Scientist: The target is the purine-binding chemotaxis protein CheW from Spirochaetota: MAEDSQFQLVTFRLGEELYGVNIMDVKEIVKLQTIRAIPNAPYYMVGILNLRSEIIPIIDLHRRFHIGTENGDVELDELESGFIILNIQGTKIGIIIDKVSRVVTVNQSDVQEPPQMMGGIGSEYISGVVREEDSYLIILNTQKLFESKELQKIIEIQ

The starting binder is a nanobody, numbered sequentially along its chain: QVQLVESGGGLVQAGGTLKLSCAASGSISDAKMAAWYRQAPGKQRELVASIIGESFELYADSVKGRFTISKDNAENTLYLRMNSLKPEDTAVYYCKALLVRRGRLYNYWGQGTQVTVSS

Co-folded model of the target and the binder:
């Protein structure tokens, strides 16, 4: 019990599934606002956000992980949807989320290994899962969401 | 070595209003999270309201529309304004700050302040 480490996740919805990222990787959370499209960007990059004179690339994880293709595009809600600004390998990257939920504390001992596929997402992008009553909280591996060459391409487009 | 001290608790009738304060001995402007938790007798401590990063506010469903969290970075103080109080809001309320120091995340908790809502 004294040896069980704890950490905090910012949780959110992508489609019908609940995801979390380590709060240490979260720089900021902002409400939806206009983003500027960039020609020739990777298919999962929807554009850039100007946040207080800082240019932040915005990534659509629905596209990156092919979420929601069976049911059509996920409709974003101005009141519940937003951008989570992450620090990934020293780079600020914004992700679109369908709904910000809450901050939760997780005991490391409650974290289970993911199956090979979960929610259409390969296990290399998932650091673990936590069983909820009738679902799972999928913990994203923030630092592995993009390969170094992908990050370099994203940075160079800006 | 940041100390958090809550104040403003007390006894109030249902439907009443209280404002809790949490004075920090150091800067909380760069906190990853500043939050209020509460713990009723025999229950687990639960999150009530939080500010994530600079300004993003999240509330427990049970307090949405009734409670408002805010912080004053110049005074290093976190607030919780509680309106339309109910007996089920009776609890010890705790202030929490998550701060990064030298690349490590530190949890700082206050001692708590009692809020009692009478019917």
């Amino acid at each position: 019990m004294a040896e069980d480490s704890q950490f905090q996740l910012v949780t959110f919805r992508l489609g019908e599934e609940l995801y979390g990222v380590n709060i240490m990787d979260v720089k900021e959370i902002v409400k939806l606002q206009t983003i500027r499209a960039i020609p020739n960007a990777p298919y999962y990059m929807v554009g850039i956000l100007n946040l207080r004179s800082e240019i932040i690339p915005i990534i659509d994880l629905h596209r990156r992980f092919h979420i929601g293709t069976e049911n059509g595009d996920v409709e974003l809600d101005e009141l519940e949807s937003g951008f989570i600004i992450l620090n990934i390998q020293g780079t600020k990257i914004g992700i679109i989320i369908d709904k910000v939920s809450r901050v939760v504390t997780v005991n490391q001992s409650d974290v289970q290994e993911p199956p090979q596929m979960m929610g259409g997402i390969g296990s290399e992008y998932i650091s673990g899962v936590v069983r909820e009553e009738d679902s799972y909280l999928i913990i994203l591996n923030t630092q592995k969401l993009f390969e170094s060459k992908e990050l370099q391409k994203i940075i160079e487009i800006q | 070595q940041v100390q958090l001290v809550e104040s403003g608790g007390g006894l109030v009738q249902a439907g009443g209003t209280l404002k809790l304060s949490c004075a920090a001995s150091g800067s909380i402007s760069d906190a990853k999270m500043a939050a209020w938790y509460r713990q009723a007798p025999g229950k687990q401590r639960e999150l009530v309201a939080s500010i994530i990063g600079e300004s993003f506010e999240l509330y427990a469903d049970s307090v949405k529309g009734r409670f408002t969290i805010s912080k004053d970075n110049a005074e290093n103080t976190l607030y919780l304004r509680m309106n339309s109080l109910k007996p089920e809001d009776t609890a010890v309320y705790y202030c929490k700050a998550l701060l990064v120091r030298r690349g490590r995340l530190y949890n700082y908790w206050g001692q708590g302040t009692q809020v009692t809502v009478s019917s």

Colleague: Every structure and binding outcome we discuss is a computer prediction rather than a measurement.

Scientist: Round one makes K32D and E54I in the binder. Does it gain or lose affinity?

Colleague: It loses a great deal of predicted affinity, so we keep the starting design. Lys32 in CDR1 rests against target Ile23 and Met24 and hydrogen-bonds to the backbone of Met24 and Val26. Glu54 in CDR2 sits near the like-charged target Glu28. The variant has no reliable bound position. A short, acidic aspartate may forfeit lysine's contacts, but the two edits can't be judged separately.

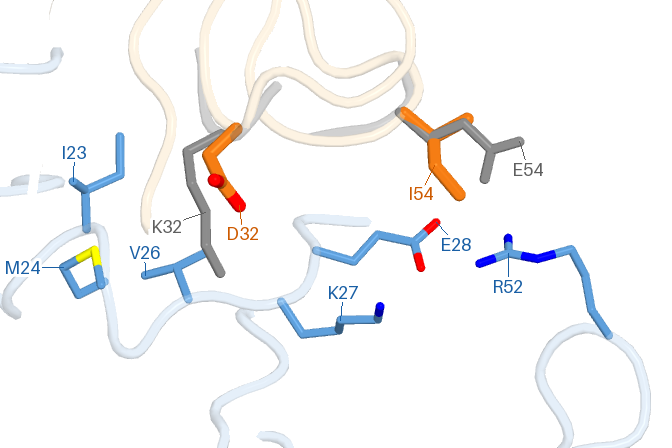
K32D and E54I laid onto the earlier pose, with old side chains gray, new ones orange, and target Ile23, Met24, Val26, Lys27, Glu28 and Arg52 blue. Throughout, dashed lines are the polar contacts of just the one model drawn; the text goes by what most predictions agree on, which may be fewer bonds.

Scientist: Round two is F56L. Suppose I claim it binds better than the working design. Do you agree?

Colleague: I disagree; it is predicted to bind far worse, and is dropped. Phe56 in CDR2 lies against target Ile29 and Val100, whereas the leucine variant can't be placed with confidence. Leucine is also hydrophobic, so the ring's size or flat shape probably matters.

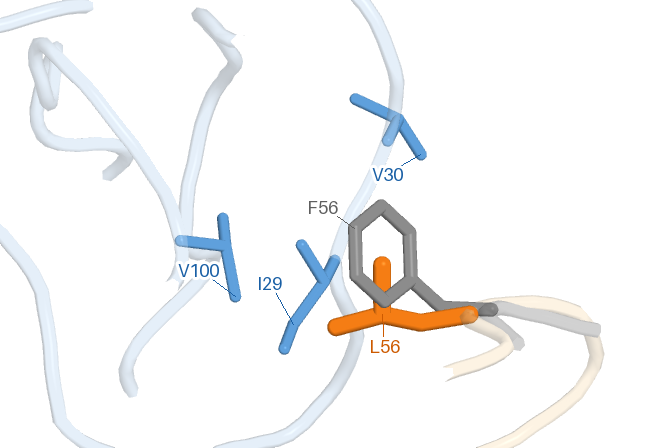
F56L laid onto the earlier pose, with target Ile29, Val30 and Val100.

Scientist: How does I52W stack up in round three?

Colleague: Far behind on modelled binding, so Ile52 stays. This CDR2 residue nestles against target Ile29 and Val103, both on strands. With tryptophan, no convincing complex forms, suggesting that the double ring is too bulky for that space.

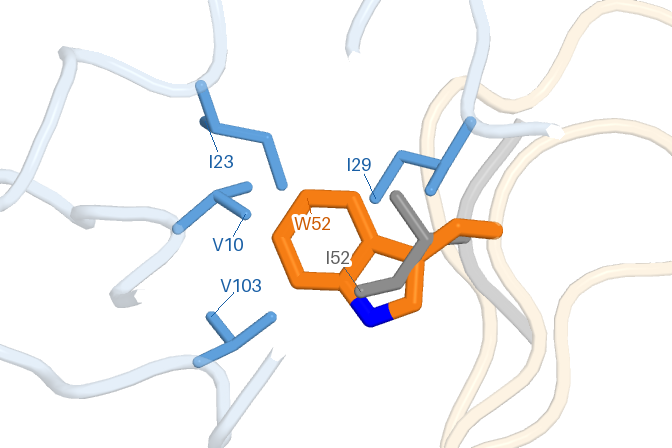
I52W laid onto the earlier pose, with target Val10, Ile23, Ile29 and Val103.

Scientist: Does M33L gain or lose affinity in round four?

Colleague: Neither; predicted affinity is about the same, and we keep Met33. Both side chains reach from CDR1 to target Val103, so one medium-sized hydrophobic residue seems able to stand in for another.

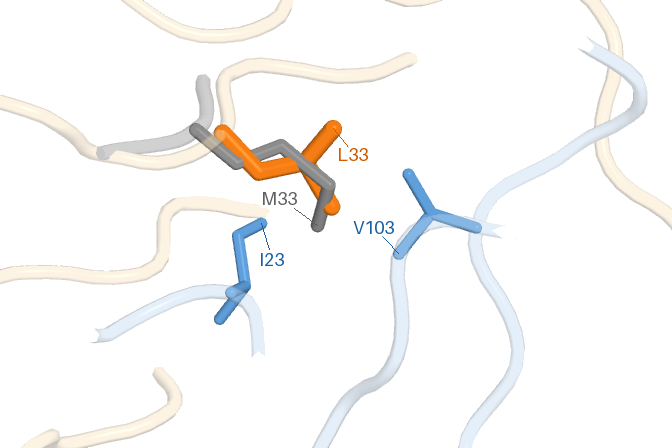
M33L with target Ile23 and Val103.

Scientist: Round five is G53R. Would you agree that it makes a better binder?

Colleague: No, it is expected to bind much worse, and is set aside. Gly53 in CDR2 only grazes target Lys27, and with arginine the binder's placement becomes uncertain. A long, positive side chain may crowd this spot or repel that lysine.

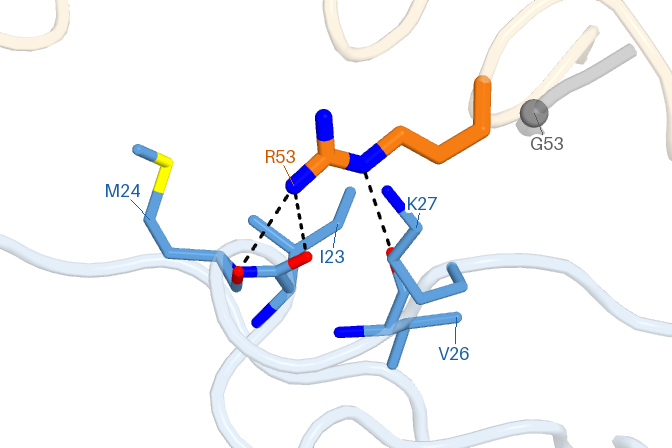
G53R with target Ile23, Met24, Val26 and Lys27.

Scientist: In round six, how does the binder's V100I compare with the working design?

Colleague: Roughly level on predicted binding, so valine stays. Either residue at this CDR3 position leans on Met24 in a target helix. Binder Phe56 also picks up a contact with target Val30, but neither that nor the extra carbon brings an evident benefit.

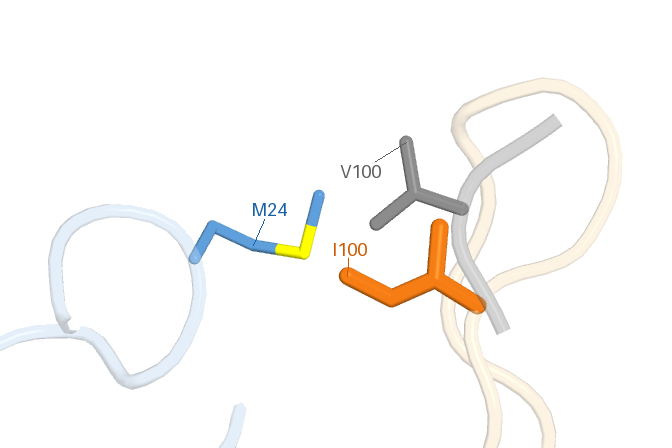
Binder V100I with target Met24.

Scientist: Round seven pairs G53E with L98I. Is affinity gained or lost?

Colleague: Lost, by a wide margin in the prediction, and neither edit is kept. Beforehand, Gly53 brushes target Lys27, while Leu98 in CDR3 sits against target Gln8 and Ile23. Afterwards there is no dependable pose. Since variants with either charge at 53 fare badly, size could be the trouble, though isoleucine's different branching at 98 could also be responsible.

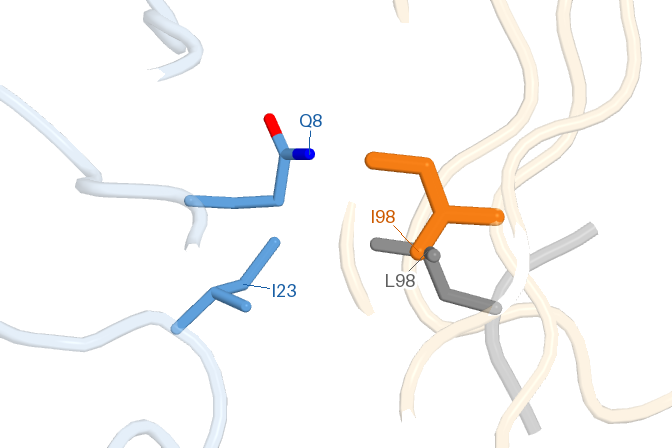
L98I with target Gln8 and Ile23.

Scientist: Round eight is L99I. My claim is that it binds better. Agree or disagree?

Colleague: Agree, it is predicted to bind better, and it becomes the working design. Neither leucine nor isoleucine at this CDR3 position keeps a consistent hold on the target, so contacts don't explain the gain. Branching nearer the backbone might steady the loop.

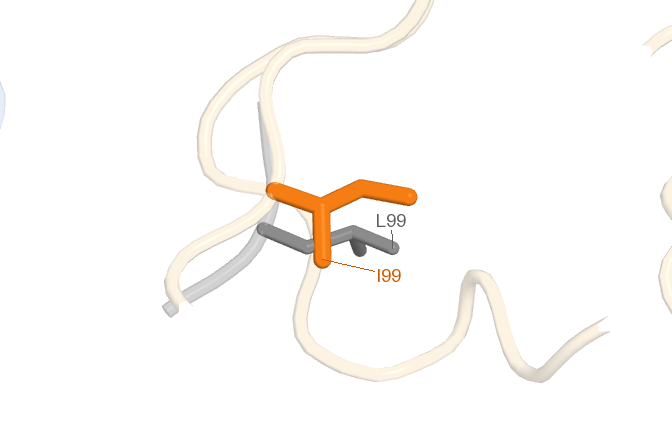
L99I, with no target residue close enough to be drawn.

Scientist: Where do K32E and F56W together stand in round nine?

Colleague: Far behind the working design on computed binding, so both are discarded. Lys32 contacts target Ile23 and hydrogen-bonds to the Val26 backbone, while Phe56 covers target Ile29 and Val100. The variant finds no trustworthy pose. Glutamate's side chain can't donate a hydrogen bond as lysine's can, and tryptophan may be oversized, but either edit could account for the loss.

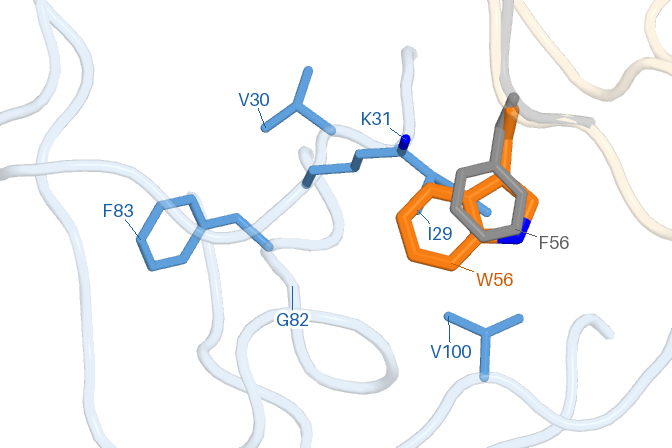
F56W laid onto the earlier pose, with target Ile29, Val30, Lys31, Gly82, Phe83 and Val100.

Scientist: Does S55K raise or lower affinity in round ten?

Colleague: It lowers predicted affinity, so Ser55 remains. Neither residue at this CDR2 position makes a lasting target contact, which leaves the loss unexplained. Having target Glu28 nearby isn't enough to make a positive charge useful.

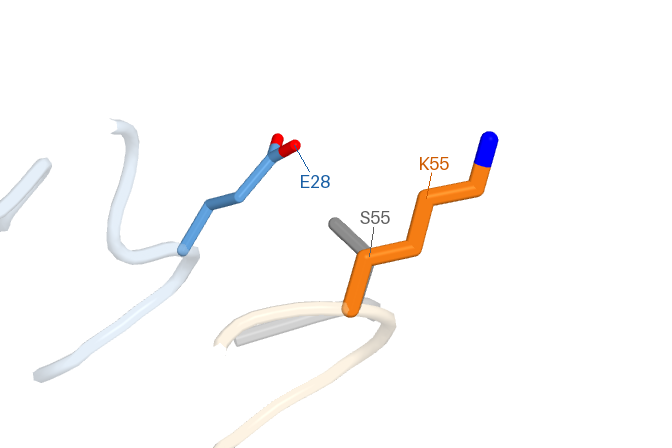
S55K with target Glu28.

Scientist: Round eleven combines G103P and L105F. Say I call that a better binder?

Colleague: I'd disagree; modelled binding is far worse, and the working design stands. In CDR3, Gly103 skims target Met24 and Leu105 presses against it. With both edits, the binder can't be positioned reliably. Proline may restrict the loop, or phenylalanine may fit poorly; this round can't distinguish them.

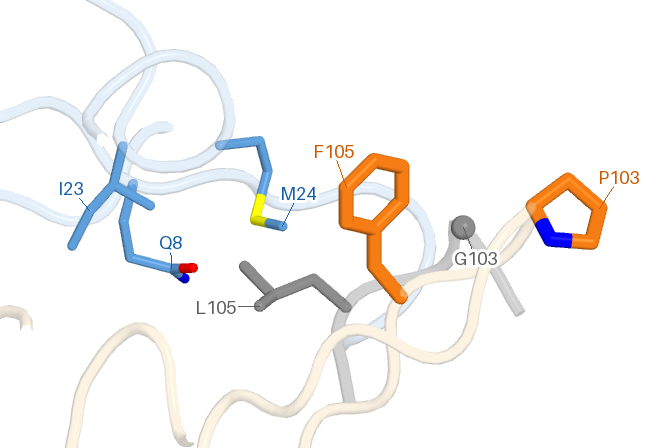
G103P and L105F with target Gln8, Ile23 and Met24.

Scientist: How does M33Y measure up in round twelve?

Colleague: Far ahead on predicted binding, so it joins L99I in the working design. Tyrosine rests on target Val103 just as methionine does, so no new partner explains the jump. Given that leucine makes little difference, a broad, rigid ring may cover this surface better than an aliphatic chain.

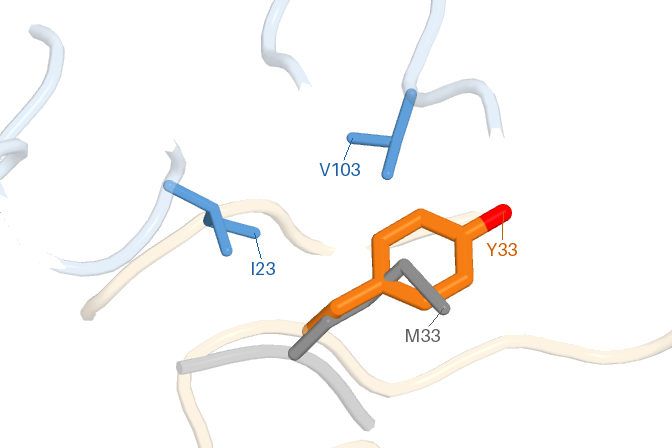
M33Y with target Ile23 and Val103.

Scientist: Round thirteen brings G53A and N107E. Does affinity rise or fall?

Colleague: It is predicted to rise, and both edits carry forward. Gly53 has no stable target contact in the working design, whereas alanine settles against target Glu28. In CDR3, Asn107 also lacks a regular partner, and glutamate just reaches target Thr105. A methyl group may fit at 53 where longer side chains don't, but neither edit can take sole credit.

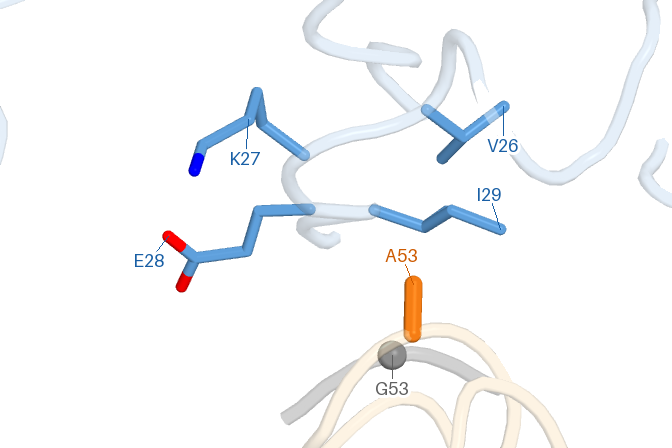
G53A with target Val26, Lys27, Glu28 and Ile29.

Scientist: Round fourteen is L105F alone. It binds better: agree or disagree?

Colleague: Disagree; it is predicted to bind far worse, so Leu105 stays. Leucine now contacts target Gln8 and Met24, while phenylalanine keeps Met24 and trades Gln8 for Ile23. The ring seems to suit this surface less well, and may also contribute to the loss in round eleven.

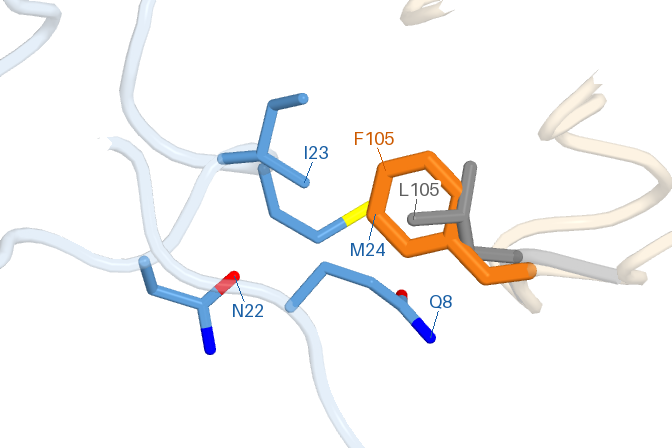
L105F with target Gln8, Asn22, Ile23 and Met24.

Scientist: How does S55T stack up in round fifteen?

Colleague: About level on computed binding, so it isn't adopted. Ser55 now lightly touches target Glu28, and threonine brushes both Glu28 and Ile29. Small polar residues seem interchangeable at this edge of the interface.

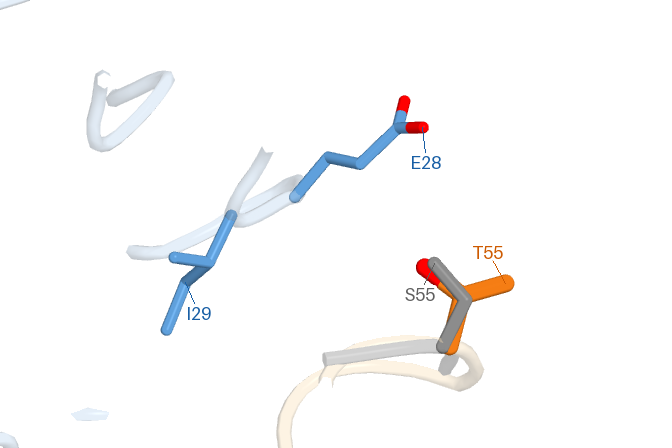
S55T with target Glu28 and Ile29.

Scientist: Which design comes out best overall?

Colleague: The one carrying M33Y, G53A, L99I and N107E. Its interface is confidently modelled, and it is predicted to bind far better than the start. Its sequence is: QVQLVESGGGLVQAGGTLKLSCAASGSISDAKYAAWYRQAPGKQRELVASIIAESFELYADSVKGRFTISKDNAENTLYLRMNSLKPEDTAVYYCKALIVRRGRLYEYWGQGTQVTVSS

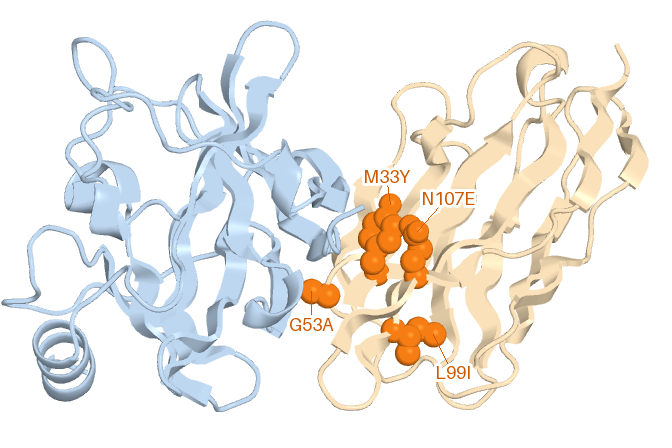
The final complex, with the target pale blue, the binder pale orange, and side chains that differ from the start as orange spheres.

Scientist: So what does this target want from a binder?

Colleague: The predictions favor closely fitted hydrophobic side chains across its strands and the neighboring helix. On the strands, that means binder Tyr33 on target Val103, binder Ile52 on target Ile29 and Val103, and binder Phe56 on target Ile29 and Val100. CDR3 supplies aliphatic residues: Leu98 on target Gln8, Val100 on target Met24, and Leu105 on both. Binder Lys32 adds contact with target Ile23 and a hydrogen bond to the target's Val26 backbone.

Elsewhere in the binder, they favor isoleucine at 99, a small polar residue at 55, and Ala53 with Glu107, supported only as a pair. They disfavor tryptophan at 52, arginine at 53, lysine at 55, leucine at 56 and phenylalanine at 105. Acidic residues at 32 or 53, tryptophan at 56, isoleucine at 98 and proline at 103 are suspect, though each appears only alongside another edit. Extra bulk pays off most clearly at 33, so an aromatic ring needs judging position by position.